Side-chain recognition between an antibody Fv and a Liebevirus RNA binding protein

Target, an RNA binding protein from Liebevirus: MTPAEALADAATTGSTATVIWSPDAPFPVAPRTGTIESLPGVPGGYLVRDLTRGTTFAFDAYDIADVIFE

Starting Fv, numbered sequentially along each chain: VH: EVQLVESGGDLVKPGGSLKLSCAASGFTFKDFDMSWVRQTPDKRLEWVATILEDPSYTYYPDTVKGRFTISRDNAKNTLYLQMSSLKSEDTAMYYCTRVDGPVSGSMGNFDYWGQGTSVTVSS VL: NIMMTQSPSSLAVSAGEKVTMNCKSSQSVLDSKLNINVLAWYQQKPGQSPKLLIYWASIRYSGVPDRFTGSGSGTDFTLTISSVQTEDLAVYYCHQGLSYDDSTFGGGTKLEIK

A model of the two together, with the target as the first chain:
């Protein structure tokens, strides 16, 4: 399963996942764990949200190297 | 509830140094990017420094780069700002801020602010 | 650096009136990949620290009354207060954070209640 396919699946199912950024991404981002949502009207755009930590993070699936499900 | 409490503001002479601290509570400190923002006497707001969850990543505007160092101690839930070569234009209220809701490659929002600590640089 | 210009610098209105204030950036603050304007509004009441009001141009932060509305895109943004309350007396700042190393605020709009 590609990272893009995994993100789409997680957004549909509401699964908790850990998102790992590609080393080729143009900026440093530490892994993020939470529920995944699609950005409305932005193909390949997602949010990762951990409500227990109060953070959100918007990203493009193209920058993602791996998605790890619990 | 989220709380950020700054300390260490003082009156210093030009060329002096000062270290500010910010005690954080009510959230998992290590999981958030953190920033310092200052308000000058004319009420303008200026971003001063950002440190990511990974503390090896730090960012500064050109106005303070090389003079100021942001750091964090995640074990003590404390954010720091080491200031050196202080100038009169560094006179301001210094706010500790939490960063939330970032966009990949973009700085997030300052969603919580402390009460500030006052720094005056004067002969 | 992206410069932020706010107008007007101050205004005074009666309670219950509609207020509009503007923020213009010298360059687009749109993340074109994610179609998100990295533009926020902050409120600072007298003697208090700033508080986040609006983020991503139009999203109200938690607990912000729905009389506050952010709008605009690219370089031109507006904060509207639909029916001003006496507790809305504050300076309002816009902010862009499109990149980690370029984070700038507008000069503020002071709102007074007659």
């Amino acid at each position: 399963m590609t990272p893009a396919e995994a993100l789409a699946d997680a957004a549909t199912t509401g699964s908790t996942a850990t998102v790992i950024w590609s080393p080729d991404a143009p900026f440093p981002v530490a892994p993020r764990t939470g529920t995944i949502e699609s950005l409305p009207g932005v193909p390949g755009g997602y949010l990762v949200r951990d409500l227990t930590r109060g953070t959100t993070f918007a990203f493009d699936a193209y920058d993602i190297a791996d998605v790890i499900f619990e | 509830e989220v709380q950020l409490v700054e300390s260490g503001g003082d009156l210093v002479k030009p060329g002096g140094s000062l270290k500010l601290s910010c005690a954080a509570s009510g959230f998992t400190f290590k999981d958030f990017d953190m920033s310092w923002v200052r308000q000058t006497p004319d009420k303008r707001l200026e971003w001063v420094a950002t440190i990511l969850e990974d503390p090896s990543y730090t960012y500064y505007p050109d106005t303070v780069k090389g003079r100021f160092t942001i750091s964090r101690d995640n074990a003590k839930n404390t954010l720091y700002l080491q200031m050196s070569s202080l100038k009169s234009e560094d006179t301001a209220m210094y706010y500790c801020t939490r960063v939330d809701g970032p966009v990949s490659g973009s700085m997030g929002n300052f969603d919580y602010w402390g009460q500030g600590t006052s720094v005056t640089v004067s002969s | 650096n992206i410069m932020m210009t706010q107008s007007p610098s101050s205004l005074a209105v009666s309670a219950g009136e509609k207020v509009t204030m503007n923020c213009k950036s010298s360059q687009s603050v749109l993340d074109s990949k994610l179609n998100i304007n990295v533009l926020a509004w902050y409120q600072q009441k007298p003697g208090q620290s700033p508080k986040l009001l609006i983020y991503w141009a139009s999203i109200r932060y938690s607990g912000v009354p729905d009389r506050f509305t952010g709008s605009g895109s690219g370089t031109d943004f507006t904060l509207t207060i639909s029916s001003v309350q006496t507790e809305d007396l504050a300076v309002y700042y816009c902010h862009q954070g499109l990149s980690y190393d370029d984070s700038t605020f507008g000069g503020g709009t002071k709102l007074e209640i007659k």

Every structure and binding outcome described here was computed rather than measured.

Mutant 1. With heavy Phe32→Tyr + heavy Leu52→Pro + light Ile36→Leu, predicted binding was weaker than for the starting Fv, which remained the reference. Heavy Pro52 settled against target Pro28, but heavy Tyr32 lost target Thr55 and light Leu36 lost target Leu39. The backbone hydrogen bond from heavy Pro102 to target Ala58 also disappeared. No single edit could be blamed.

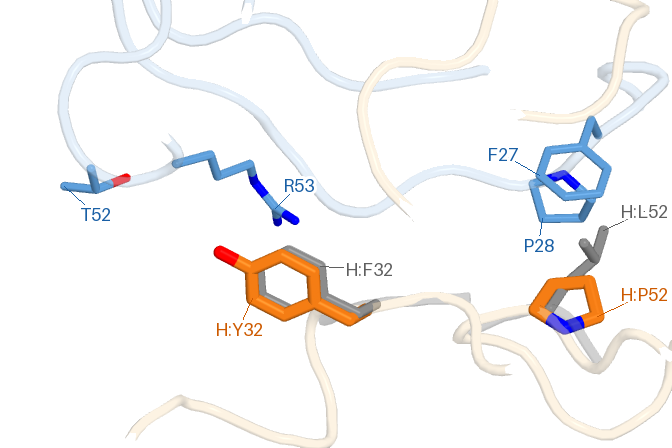
Heavy Phe32→Tyr + heavy Leu52→Pro near target Pro28 and Arg53, with the old binder overlaid on the new pose (old side chains gray, new ones orange, target residues blue). Each close-up shows one of several predicted models, with close polar atoms joined by dashes; the text follows the consensus of the predictions, so the two can differ.

Mutant 2. Heavy Gly105→Ser left the modelled interaction essentially unchanged. The serine, in CDR-H3, rested against target Phe27, which glycine had only grazed. This small addition brought no evident benefit and was not kept.

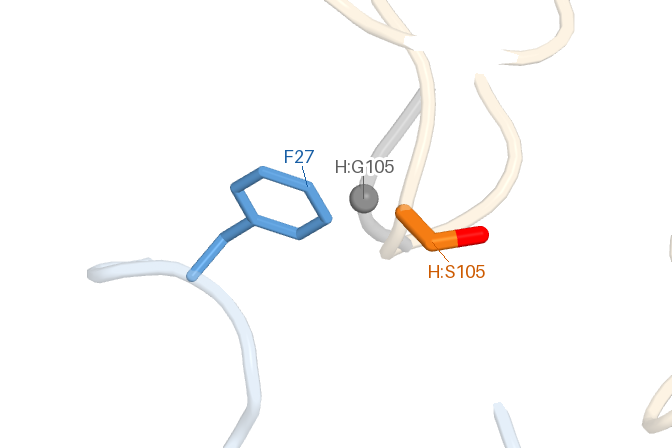
Heavy Gly105→Ser beside target Phe27.

Mutant 3. Heavy Pro102→Ser + heavy Ser104→Tyr made predicted binding much stronger and gave a new reference. Both CDR-H3 positions retained their backbone hydrogen bonds with target Ala58. Heavy Ser104 had lain against target Phe57 and Phe59; tyrosine also reached target Trp21, Pro26, Phe27, Val29 and Asp63, and hydrogen-bonded to the Phe27 backbone. Filling this largely aromatic pocket with a polar-tipped ring probably explained the gain, although the two edits were not separated.

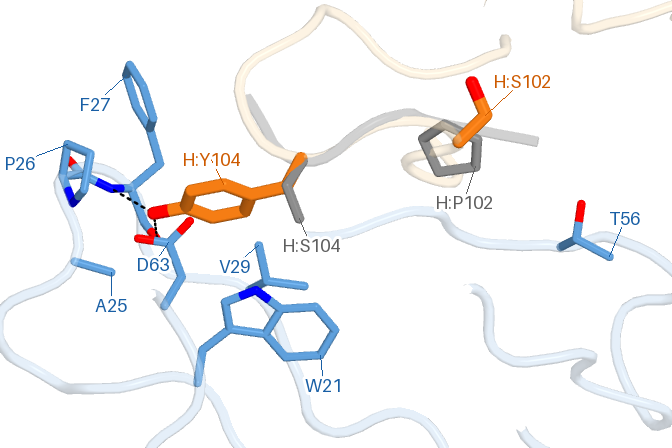
Heavy Pro102→Ser + heavy Ser104→Tyr with target Trp21, Pro26, Phe27, Val29 and Asp63.

Mutant 4. Heavy Tyr104→Val + light Val38→Leu + light Tyr100→Trp was strongly disfavored by the calculation. Valine still met the pocket's aromatic residues but lost target Pro26, Val29, Asp63 and the hydrogen bond to Phe27. Light position 38 made no consistent contact either way, and light Trp100 added target Pro26, so the underfilled pocket was the likeliest cause.

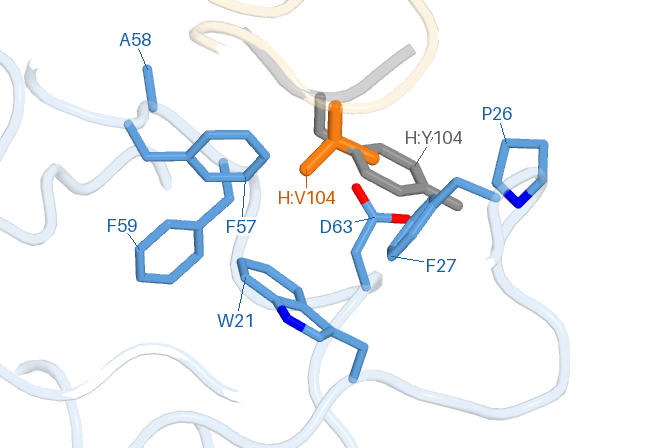
Heavy Tyr104→Val among target Trp21, Phe27, Phe57 and Phe59.

Mutant 5. After heavy Asp31→Leu in CDR-H1, the modelled interaction got stronger, and the edit was carried forward. Aspartate had touched target Ala30, whereas leucine lay against target Arg53 and hydrogen-bonded to it through its own backbone. Heavy Glu53 gained a salt bridge to the same arginine. A nonpolar neighbor may have helped position that long side chain for both polar contacts.

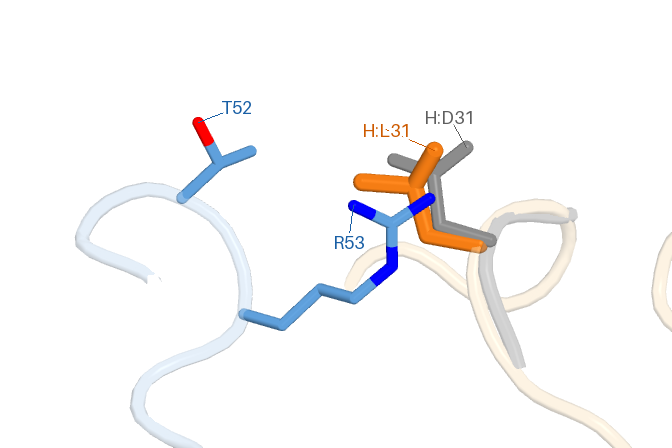
Heavy Asp31→Leu near target Thr52 and Arg53, with the old binder overlaid on the new pose.

Mutant 6. Heavy Ser102→Lys + light Leu34→Ile weakened predicted binding. Lysine added a hydrogen bond to target Thr56, and isoleucine, in CDR-L1, retained target Leu39, Ala58, Phe59 and Asp60. Apart from heavy Asp54 leaving target Pro28, the contacts offered little explanation.

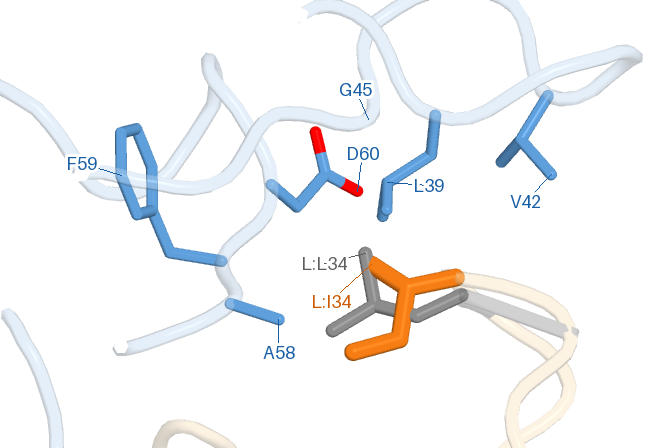
Light Leu34→Ile beside target Leu39, Ala58, Phe59 and Asp60.

Mutant 7. The pair heavy Tyr57→Trp + light Leu34→Ser was disfavored by the calculation. Tryptophan met target Pro28 as tyrosine had. Serine, however, gave up leucine's packing against target Leu39, Ala58, Phe59 and Asp60, and only skimmed Leu39 and Val42. Uncovering this mostly nonpolar patch plausibly outweighed new contacts made by light Asn35 and Trp56.

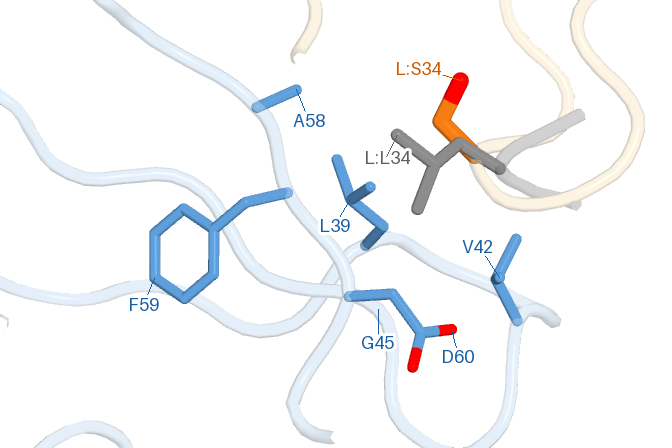
Light Leu34→Ser beside target Leu39, Val42, Ala58 and Phe59.

Mutant 8. Heavy Asp54→Tyr + heavy Asp111→Met + light Asn35→Lys strengthened the modelled interaction, and all three edits entered the reference. In CDR-H2, tyrosine extended the contact with target Pro28 along the loop to Val29 and Ala30, a nonpolar stretch suited to a broad ring. Light Lys35 made fuller contact with target Val42, while heavy position 111 had no stable target partner before or after. Individual contributions were unresolved.

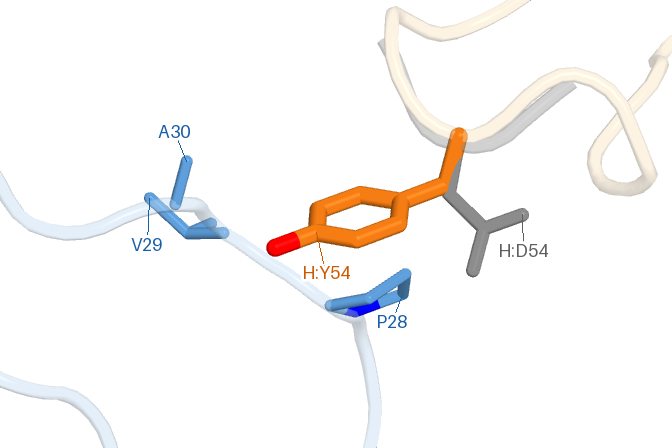
Heavy Asp54→Tyr alongside target Pro28, Val29 and Ala30.

Mutant 9. With heavy Asp100→Gln, predicted binding was weaker. Both side chains touched target Thr55, although light Trp56 lost target Thr56. The charge or shorter reach of aspartate may have supported the shape of CDR-H3, but the contacts did not establish a cause.

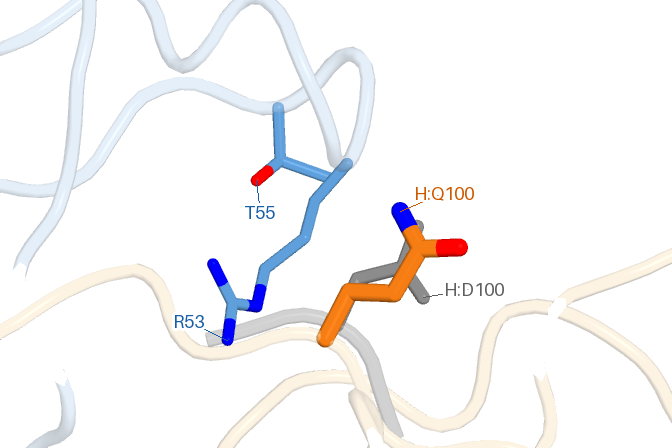
Heavy Asp100→Gln near target Arg53 and Thr55.

Mutant 10. Heavy Phe32→Val + heavy Gly101→Asp made the modelled interaction much weaker. Valine no longer reached target Arg53, against which the phenyl ring had rested. Aspartate gained a hydrogen bond to the backbone of target Thr56, but placed a charge where glycine had just brushed the strand. Either the lost packing or the cost of accommodating a carboxylate could have been responsible.

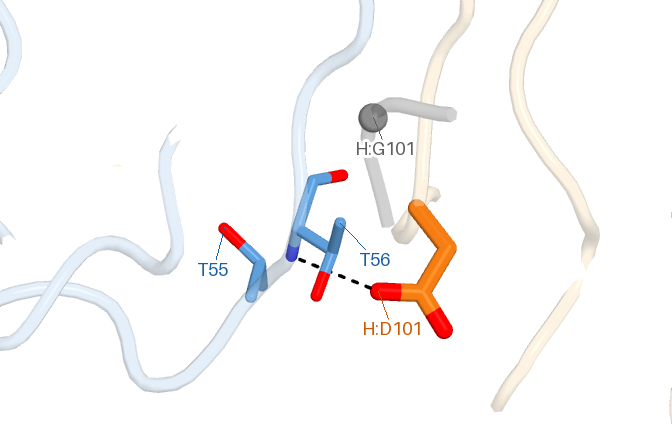
Heavy Gly101→Asp near target Thr55 and Thr56, with the old binder overlaid on the new pose.

Mutant 11. For heavy Tyr54→Asp + heavy Ser102→Lys + heavy Tyr104→Pro, predicted binding was far weaker. Heavy Asp54 lost hold of the target's Pro28–Ala30 loop. Heavy Pro104 kept only target Phe57 and, having no amide hydrogen, was poorly suited to the backbone pairing with target Ala58, which vanished at that position. A new contact between heavy Lys102 and target Phe57 evidently did not compensate.

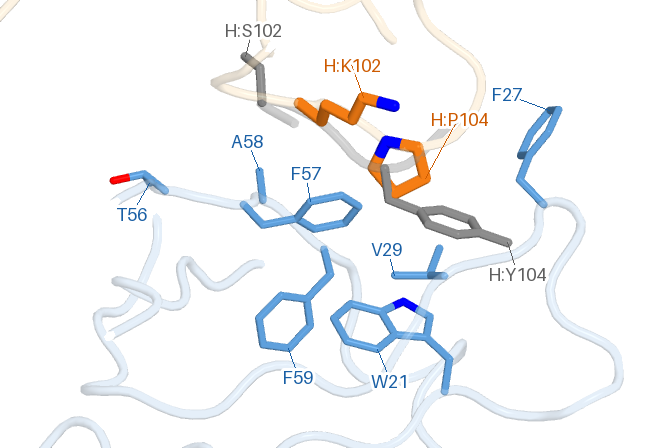
Heavy Ser102→Lys + heavy Tyr104→Pro with target Trp21, Phe27, Phe57 and Ala58.

Mutant 12. Heavy Tyr104→Arg was disfavored by the calculation. Arginine preserved the backbone bond with target Ala58 and formed a salt bridge with target Asp63, but light Lys33 switched its own bridge from that residue to target Asp60. Contacts with target Trp21, Pro26, Val29 and Phe57 were lost at this position, as was the hydrogen bond to Phe27. This isolated edit suggested that charge pairing could not replace the fit of tyrosine.

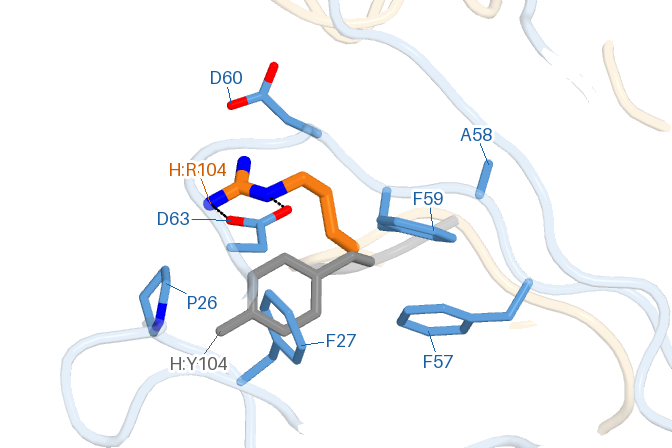
Heavy Tyr104→Arg among target Phe27, Phe59, Asp60 and Asp63.

Mutant 13. Heavy Tyr57→Trp alone left predicted binding about the same and was not adopted. Either ring rested on target Pro28. This tolerance pointed to light Leu34→Ser as the probable liability in mutant 7, although the reference had since changed.

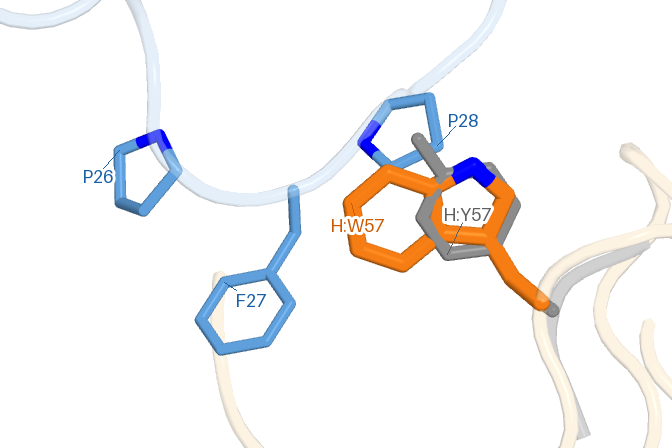
Heavy Tyr57→Trp beside target Pro26, Phe27 and Pro28.

Mutant 14. On introducing heavy Asp100→Ser + light Leu34→Tyr + light Ile36→Ala, the modelled interaction got much weaker. Heavy Ser100 still touched target Thr55, and light Tyr34 kept leucine's partners while adding a hydrogen bond to the backbone of target Asp60. Light Ala36, however, fell short of target Leu39, and light Trp56 lost target Thr56 and Ala58. Eroded light-chain packing was one plausible cause, and removal of heavy Asp100 another.

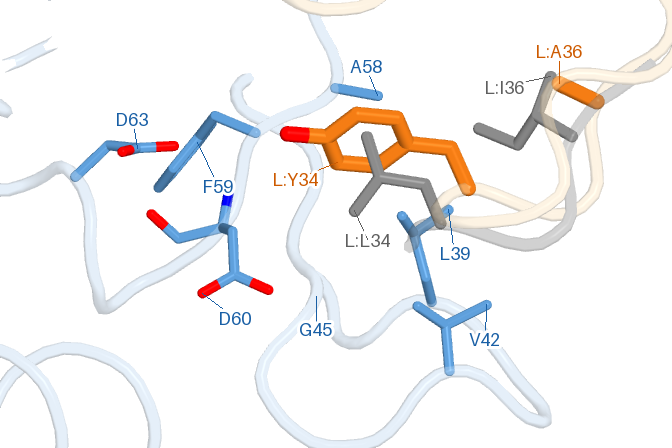
Light Leu34→Tyr + light Ile36→Ala near target Leu39, Ala58 and Asp60.

Mutant 15. Heavy Tyr54→Asp + heavy Ser102→Pro + heavy Tyr104→Pro greatly weakened predicted binding. Heavy Pro102 maintained its backbone bond with target Ala58, but the loop contacts of heavy Tyr54 and nearly all the pocket contacts of heavy Tyr104 were gone. The resemblance to mutant 11, despite a different residue at heavy position 102, implicated the two shared edits.

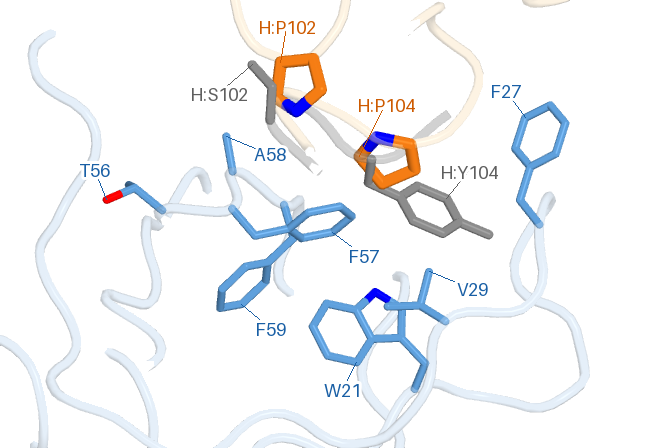
Heavy Ser102→Pro + heavy Tyr104→Pro with target Trp21, Phe27, Phe57 and Ala58.

Mutant 16. The combination heavy Glu53→Tyr + light Tyr100→Ile was heavily disfavored by the calculation. Heavy Tyr53 traded salt bridges with target Arg32 and Arg53 for contact with target Ala30. Nearby, heavy Leu31 lost its hydrogen bond and heavy Tyr54 lost target Pro28 and Val29. Since light Ile100 still met target Phe27, the missing negative charge seemed the more likely cause.

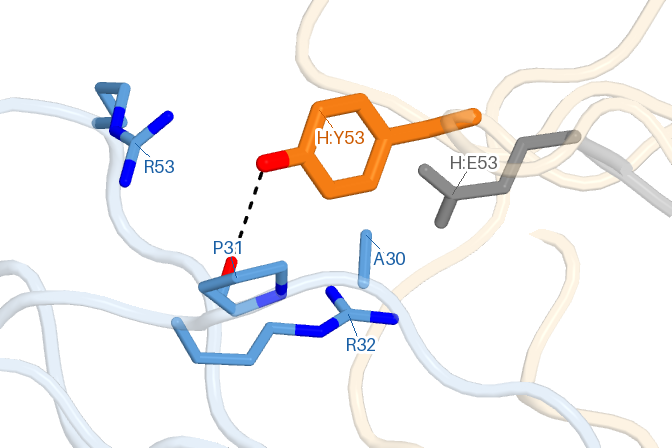
Heavy Glu53→Tyr near target Ala30, Arg32 and Arg53.

Mutant 17. With heavy Arg98→Ala + heavy Gly101→Pro + heavy Val103→Ser, predicted binding was much weaker. Alanine gave up only a glancing contact with target Arg53, while proline and serine made fuller contact with target Phe57 and Ala58, respectively. These changes did not account for the result; altered conformational preferences in CDR-H3 were one possibility.

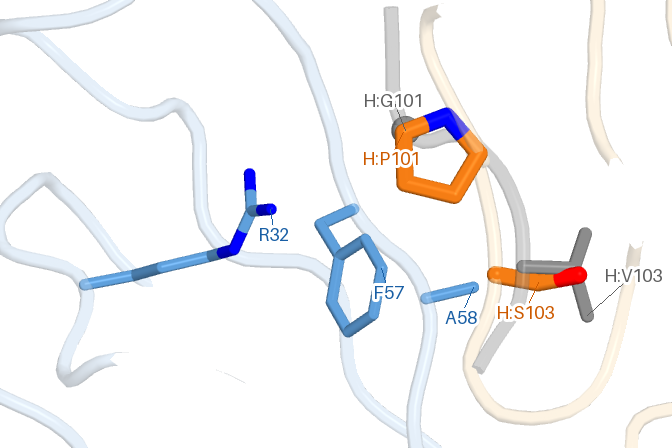
Heavy Gly101→Pro + heavy Val103→Ser with target Arg32, Phe57 and Ala58.

The best design overall was mutant 8, whose predicted binding was much stronger than that of the starting Fv. It carried heavy Asp31→Leu + heavy Asp54→Tyr + heavy Pro102→Ser + heavy Ser104→Tyr + heavy Asp111→Met + light Asn35→Lys.

Its sequence: VH: EVQLVESGGDLVKPGGSLKLSCAASGFTFKLFDMSWVRQTPDKRLEWVATILEYPSYTYYPDTVKGRFTISRDNAKNTLYLQMSSLKSEDTAMYYCTRVDGSVYGSMGNFMYWGQGTSVTVSS VL: NIMMTQSPSSLAVSAGEKVTMNCKSSQSVLDSKLKINVLAWYQQKPGQSPKLLIYWASIRYSGVPDRFTGSGSGTDFTLTISSVQTEDLAVYYCHQGLSYDDSTFGGGTKLEIK

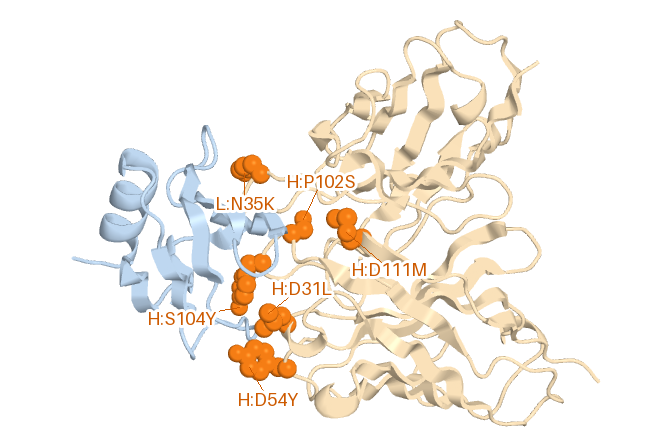
The whole final complex, with the target pale blue, the binder pale orange and side chains that differ from the start as orange spheres.

Above all, the predictions favored tyrosine at heavy position 104, filling the pocket lined by target Trp21, Phe27, Phe57 and Phe59, while the backbones of heavy residues 102 and 104 paired with target Ala58. Around this center they favored an acidic heavy Glu53 between target Arg32 and Arg53, nonpolar heavy Leu31 and Phe32 against target Arg53, and aromatic rings at heavy positions 54 and 57 on the target's Pro28 loop. In the light chain, the favored design covered the surface around target Leu39 and Ala58 with hydrophobic Leu34, Ile36 and Trp56, and paired light Lys33 with target Asp63.

As single edits, arginine at heavy position 104 and glutamine at heavy position 100 were disfavored. Combined edits also argued, less directly, against valine or proline in the pocket, loss of the heavy Glu53 charge, replacement of heavy Gly101, and small side chains at light positions 34 and 36. An added hydrogen bond or salt bridge did not improve predicted binding in mutants that gave up substantial nonpolar packing.